# Side-chain changes in a nanobody designed against a CBS domain protein

The target, a CBS domain protein from Gammaproteobacteria: MQTAADIMTKNLVTLPLTASLKDAHAITRDKGIRHLPIMEGEQFVGMLTQKRMMGAVINLLATYGANALERREGQTPVRELVEVDCATVTPDTPLLAVTDFFLKHRHGCLPVVDENGKLVGMLTSSDFVRLCRNLLASLA

The starting nanobody (VHH): QVQLVESGGGLVQPGRSLRLSCAASGYDFEFATIAWYRQAPGKQRELVASILSGGAARYADSVKGRFTISRDNGKNTVYLQMNSLKPEDTAVYYCNVGSSPYWGQGTQVTVSS

The site on the target combined a loop running from Glu83 to Thr90, a helical face bearing Ala97, Val98, Phe101 and Lys104, and nearby strands and loops. The nanobody met it with its three complementarity-determining regions (CDRs) and part of its framework. Residues are numbered sequentially along each chain, not by an antibody scheme.

All structures and binding effects described here were computed, and none was measured in a laboratory. Each variant was made from, and compared with, the running best, which was initially the starting design.

## 1. Ser99Val

Binder Ser99, in CDR3, hydrogen-bonded to target Glu83 and Asp85, and its backbone also bonded to Asp85. With valine in its place, predicted affinity was essentially unchanged, and the running best stood. Val99 lost these bonds and only grazed target His107. The serine's bonds may have been worth little, as is common when water can supply equivalent partners.

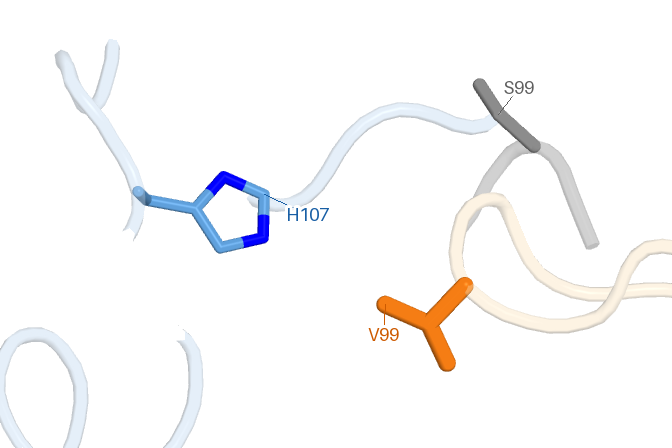
Ser99Val near target His107, with the old binder laid onto the new pose; in close-ups, the old side chain is gray, the new one orange and target residues blue. These views use one predicted model apiece and draw its polar contacts as dashes; some don't hold up in repeat predictions, and the text doesn't count them.

## 2. Leu52Ile

In CDR2, binder Leu52 rested against target Val113. The isoleucine variant was expected to be a weaker binder and was set aside. Ile52 still touched Val113, while binder Ser99 lost its bond to target Glu83. The contacts explain little, although branching close to the backbone may fit poorly here.

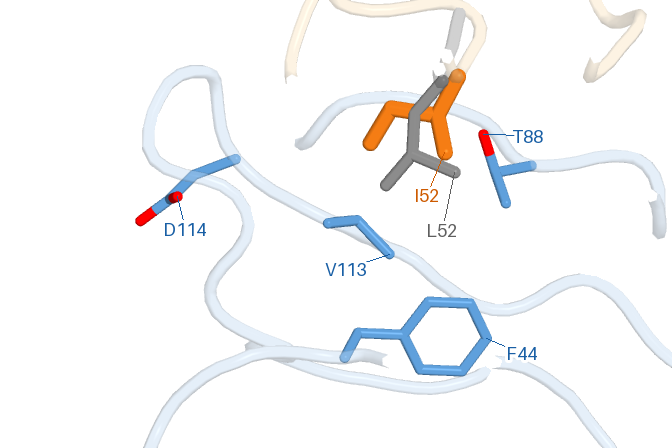
Leu52Ile with target Phe44, Thr88, Val113 and Asp114.

## 3. Ser99Tyr

Tyrosine replaced binder Ser99, the hydrogen-bond partner of target Glu83 and Asp85. The change was computed to be unfavorable and was not kept. Tyr99 gave up those bonds and lay against target Ala87, Phe101, His105 and His107. Since valine had shed the same bonds without a predicted cost, accommodating the large ring was the likelier problem.

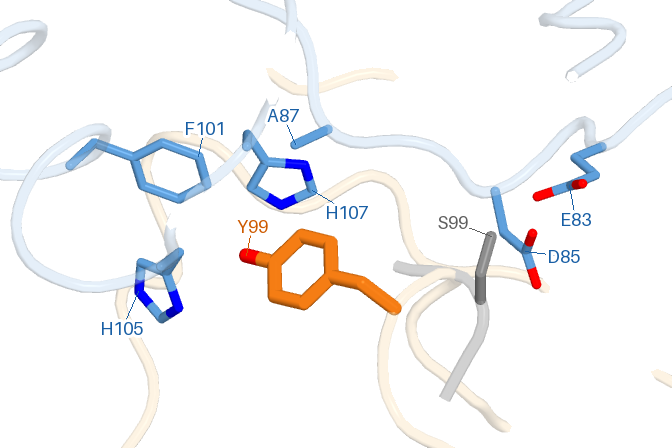
Ser99Tyr with target Glu83, Asp85, Ala87, Phe101, His105 and His107.

## 4. Arg58Phe

Binder Arg58, in CDR2, formed a salt bridge with target Glu40 and leaned on Val45. Predicted affinity decreased with phenylalanine, so arginine stayed. The variant could not be placed reliably, leaving its contacts unknown. Phenylalanine offers a nonpolar surface but no charge, so loss of the salt bridge is a plausible cause.

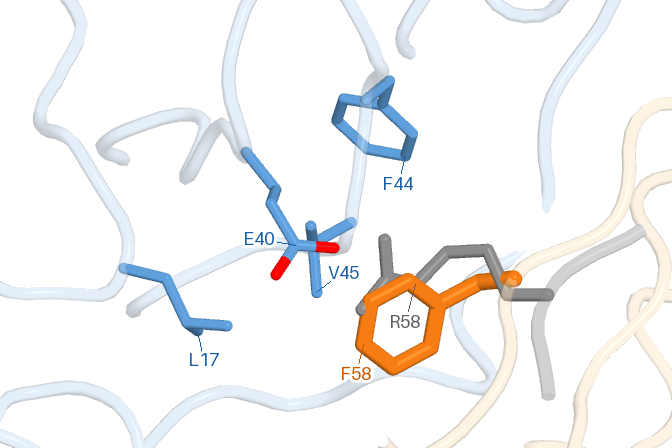
Arg58Phe with target Leu17, Glu40, Phe44 and Val45.

## 5. Ser99Gly

Glycine removed the side chain through which binder Ser99 bonded to target Glu83 and Asp85. The predicted effect was neutral, and the running best was unchanged. Gly99 retained the backbone hydrogen bond to Asp85. Together with the valine and tyrosine variants, this suggested that the hydroxyl was dispensable and that the position tolerated small residues better than a bulky one.

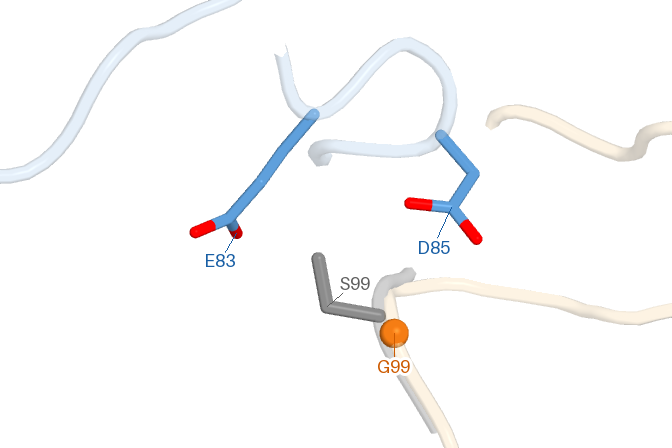
Ser99Gly with target Glu83 and Asp85.

## 6. Phe31Trp

Binder Phe31, in CDR1, sat in a largely hydrophobic pocket formed by target Val89, Thr93, Ala97, Val98, Phe101 and Leu110, and made a backbone-to-backbone hydrogen bond with Thr88. The tryptophan variant was less likely to bind, by the model, and was dropped. Trp31 lost Val98, Leu110 and the Thr88 bond. Binder Asp28 also left target Phe101, and binder Ser99 lost its bond to Glu83. The larger ring probably could not seat as deeply.

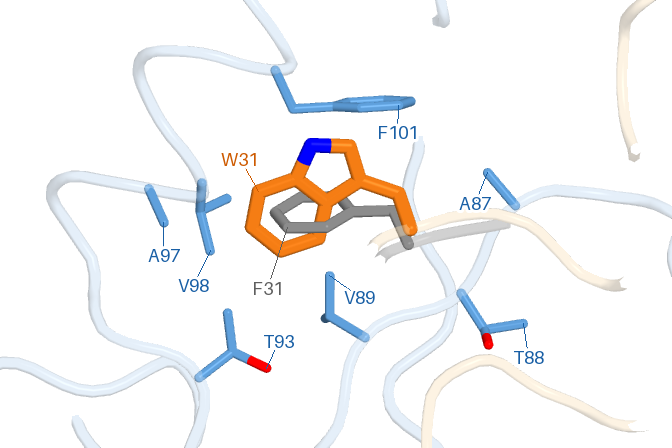
Phe31Trp with target Thr88, Val89, Thr93, Ala97, Val98 and Phe101.

## 7. Phe31Ile

Isoleucine replaced the ring of binder Phe31, which spanned the target pocket from Val89 to Leu110. The predicted effect was negative, and phenylalanine was retained. Ile31 kept the Thr88 bond but touched only Val89 and Phe101. Elsewhere, binder Ser99 gained a backbone-to-backbone bond with target Asp85, and binder Asp28 lost contact with Phe101. The shorter, branched side chain apparently left the pocket underfilled.

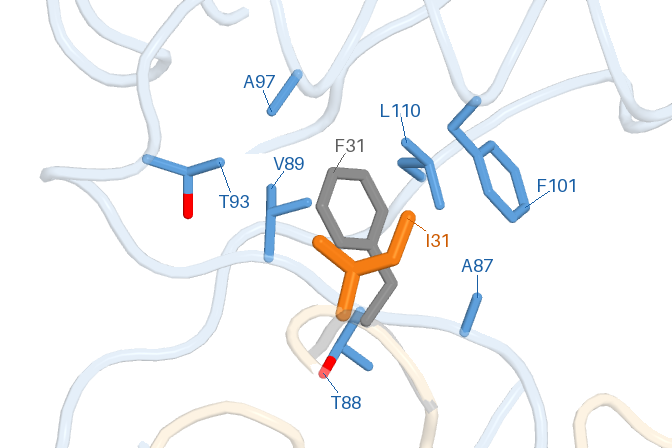
Phe31Ile with target Thr88, Val89, Thr93, Ala97, Phe101 and Leu110.

## 8. Thr33Tyr

Binder Thr33, in CDR1, lay against target Asp85 and hydrogen-bonded to the backbone of Cys86. Tyrosine was computed to be strongly unfavorable and was not adopted. No dependable pose emerged for this variant. Threonine holds its hydroxyl close to the main chain, whereas tyrosine would carry it much farther out and probably crowd the target loop.

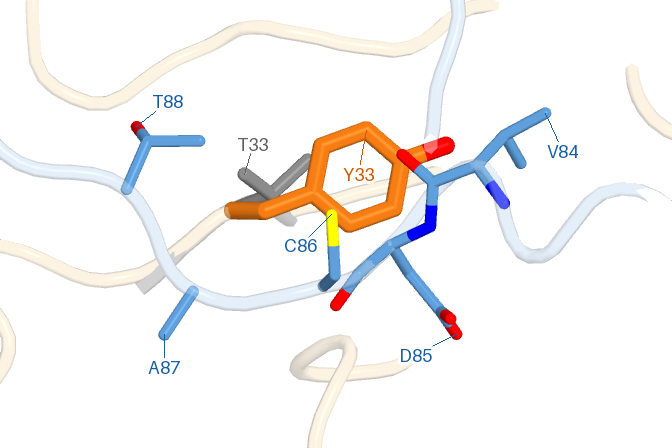
Thr33Tyr laid onto the earlier design's pose, with target Val84, Asp85, Cys86, Ala87 and Thr88.

## 9. Ala56His

In CDR2, binder Ala56 made only glancing contact with target Glu115, Asn116 and Gly117. Predicted affinity increased with histidine, and this variant became the running best. His56 hydrogen-bonded to target Gln43 and the backbone of Asn116, and rested against Asn116 and Gly117. Binder Leu52 also gained contact with target Phe44. The longer, polar side chain seems to have reached partners that a methyl group could not.

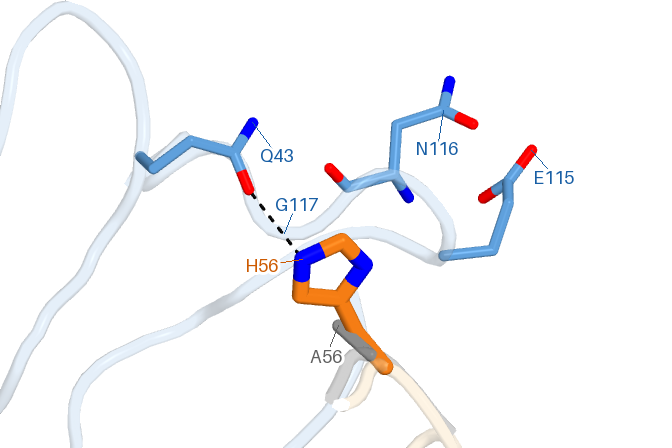
Ala56His with target Gln43, Glu115, Asn116 and Gly117.

## 10. Leu52Phe

Binder Leu52 now touched both Phe44 and Val113 of the target. The phenylalanine variant was expected to be a stronger binder and became the running best, carrying His56 with it. Phe52 met the same residues, while His56 lost its bond to the target Asn116 backbone. A flat ring may cover this hydrophobic patch more fully than leucine or isoleucine, though the contacts alone did not establish that.

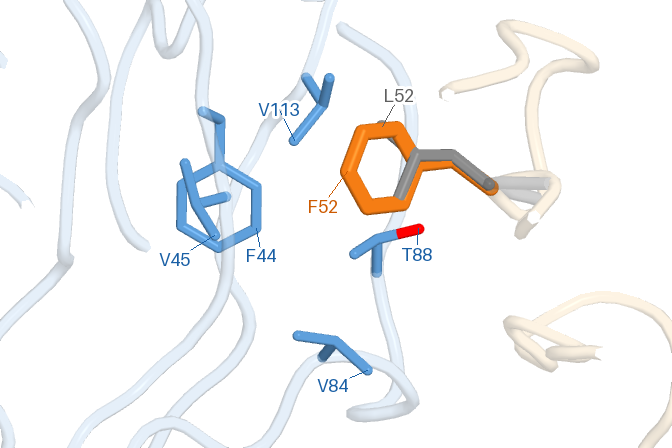
Leu52Phe with target Phe44, Val45, Val84, Thr88 and Val113.

## 11. Gly98Leu

Binder Gly98, in CDR3, formed a backbone-to-backbone hydrogen bond with target Asp85. With leucine, predicted affinity decreased sharply, and the change was discarded. Leu98 kept that bond and added contacts with target Cys86 and Ala87, while binder Thr33 gained a backbone-to-backbone bond with Cys86. These gains do not explain the result. Glycine may permit a close approach or a backbone shape that leucine strains.

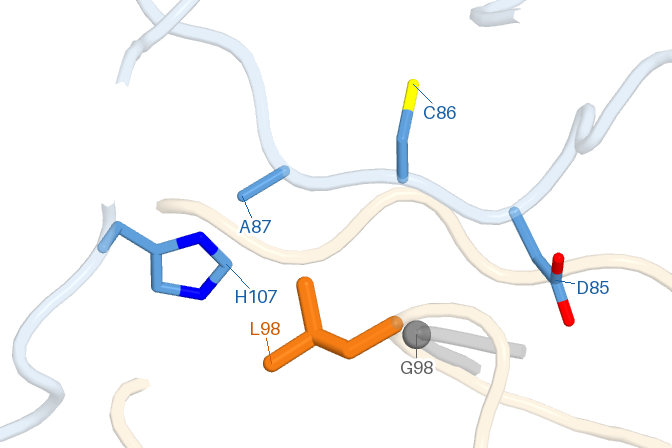
Gly98Leu with target Asp85, Cys86, Ala87 and His107.

## 12. Tyr27Arg

Binder Tyr27, in CDR1, had lain against target Lys104 at the start, but in the running best it only brushed Ala87 and His107. The arginine variant was much less likely to bind, by the model, and tyrosine stayed. Arg27 brought a positive charge close to Lys104. Binder Asp28 lost contact with target Phe101, and binder Ser99 no longer nestled against Glu83. Charge repulsion probably contributed, and the tyrosine may also have supported the shape of CDR1.

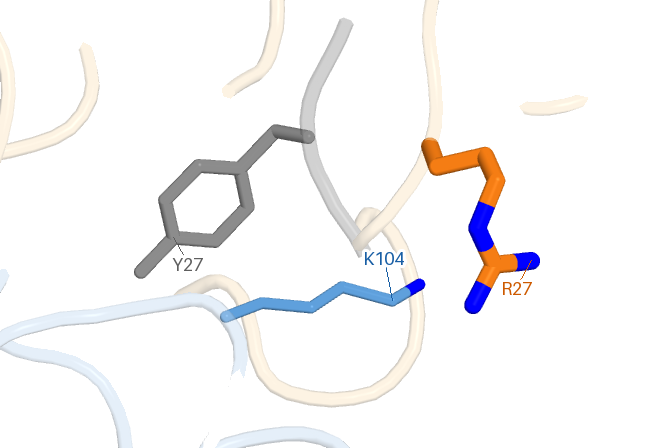
Tyr27Arg near target Lys104, with the old binder laid onto the new pose.

## 13. Ile34Met

Binder Ile34, in CDR1, had no persistent contact with the target. The predicted effect of methionine was strongly negative, and it was not carried forward. Met34 likewise had no steady target partner, but binder Gly98 and Ser99 lost their backbone bonds to target Asp85, and Ser99 lost its close fit against Glu83. Binder His56 regained its bond to the Asn116 backbone. The effect was presumably indirect, with altered packing inside the nanobody shifting CDR3.

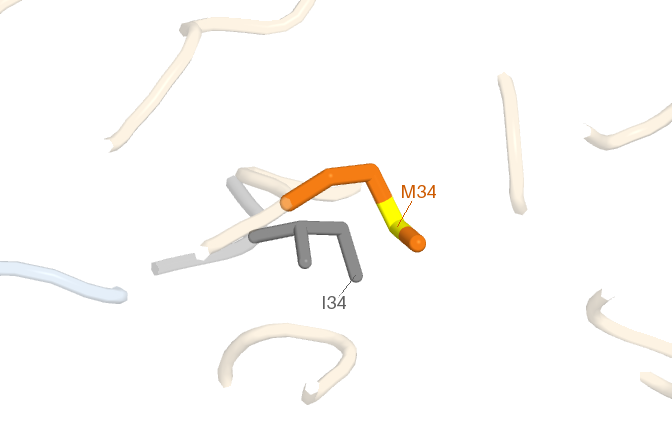
Ile34Met, with no target residue close enough to be drawn.

## 14. Phe31Tyr

Tyrosine added a hydroxyl to binder Phe31, which in the running best contacted target Val89, Ala97, Val98, Phe101 and Leu110. This variant was expected to be a much weaker binder and was set aside. Tyr31 kept the Thr88 backbone bond and touched Thr93, Ala97 and Phe101, but lost Val89, Val98 and Leu110. Binder Ser99 also lost its close fit against target Glu83. The pocket probably had neither room nor a polar partner for the hydroxyl, displacing the ring.

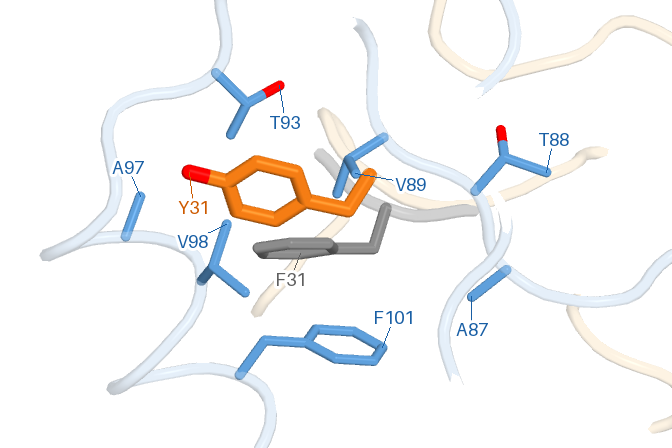
Phe31Tyr with target Thr88, Val89, Thr93, Ala97, Val98 and Phe101.

## 15. Phe31Leu

Leucine replaced binder Phe31, which filled the target's hydrophobic pocket and bonded to the Thr88 backbone. The change was computed to be highly unfavorable, and the running best stood. The variant's pose was too uncertain to assign contacts. Taken with isoleucine, tryptophan and tyrosine, the result suggested that the pocket selects for size and shape as well as hydrophobicity.

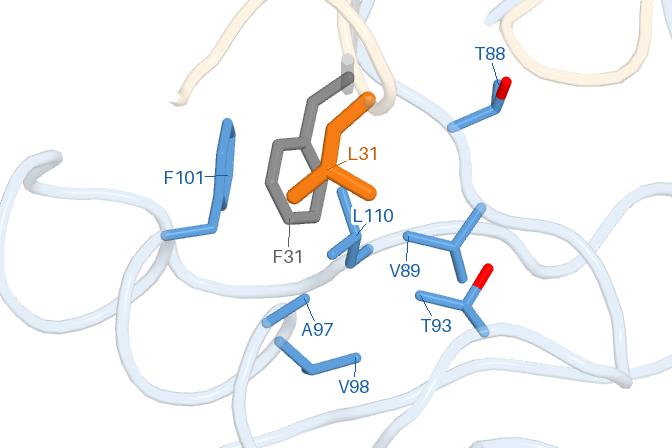
Phe31Leu with target Thr88, Val89, Thr93, Ala97, Val98, Phe101 and Leu110.

## The final design

The best design overall carried Ala56His and Leu52Phe and was predicted to be a much stronger binder than the start. Its interface was modelled with moderate confidence. In it, binder His56 bonded to target Gln43 and the Glu115 backbone, and binder framework residue Tyr37 bonded to target Asp85.

Final sequence: QVQLVESGGGLVQPGRSLRLSCAASGYDFEFATIAWYRQAPGKQRELVASIFSGGHARYADSVKGRFTISRDNGKNTVYLQMNSLKPEDTAVYYCNVGSSPYWGQGTQVTVSS

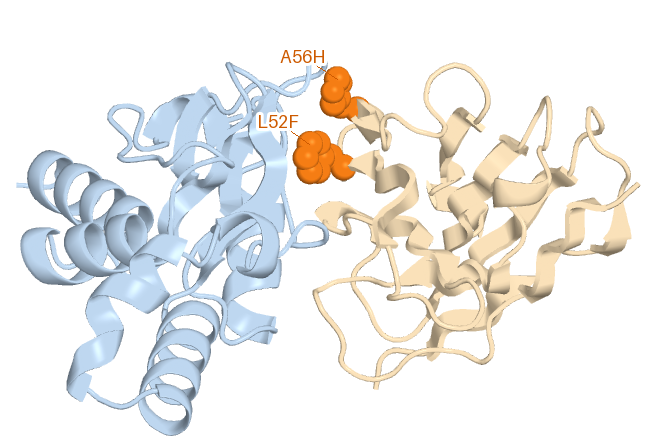
The whole final complex, with the target in pale blue, the binder in pale orange and the side chains that differ from the start as orange spheres.

## What the predictions favor for this target

The predictions favored phenylalanine at binder position 31, in the target pocket around Val89, Val98, Phe101 and Leu110, over every substitute tried. In CDR2, they favored an aromatic ring at 52 against target Phe44 and Val113, a hydrogen-bonding histidine at 56 near Gln43, and arginine at 58 opposite Glu40.

Along the target's Asp85–Cys86 stretch, the predictions favored compact binder residues: threonine at 33, glycine at 98, and serine, glycine or valine at 99. Binder Asp28, paired with target Lys104, and Ser53, bonded to Thr88, also contributed contacts but were never varied.

The changes to avoid, by the model, were added bulk at binder positions 33, 98 and 99, isoleucine at 52, loss of the charge at 58, a positive charge at 27 near target Lys104, and methionine in place of Ile34, which appeared to support the interface from behind.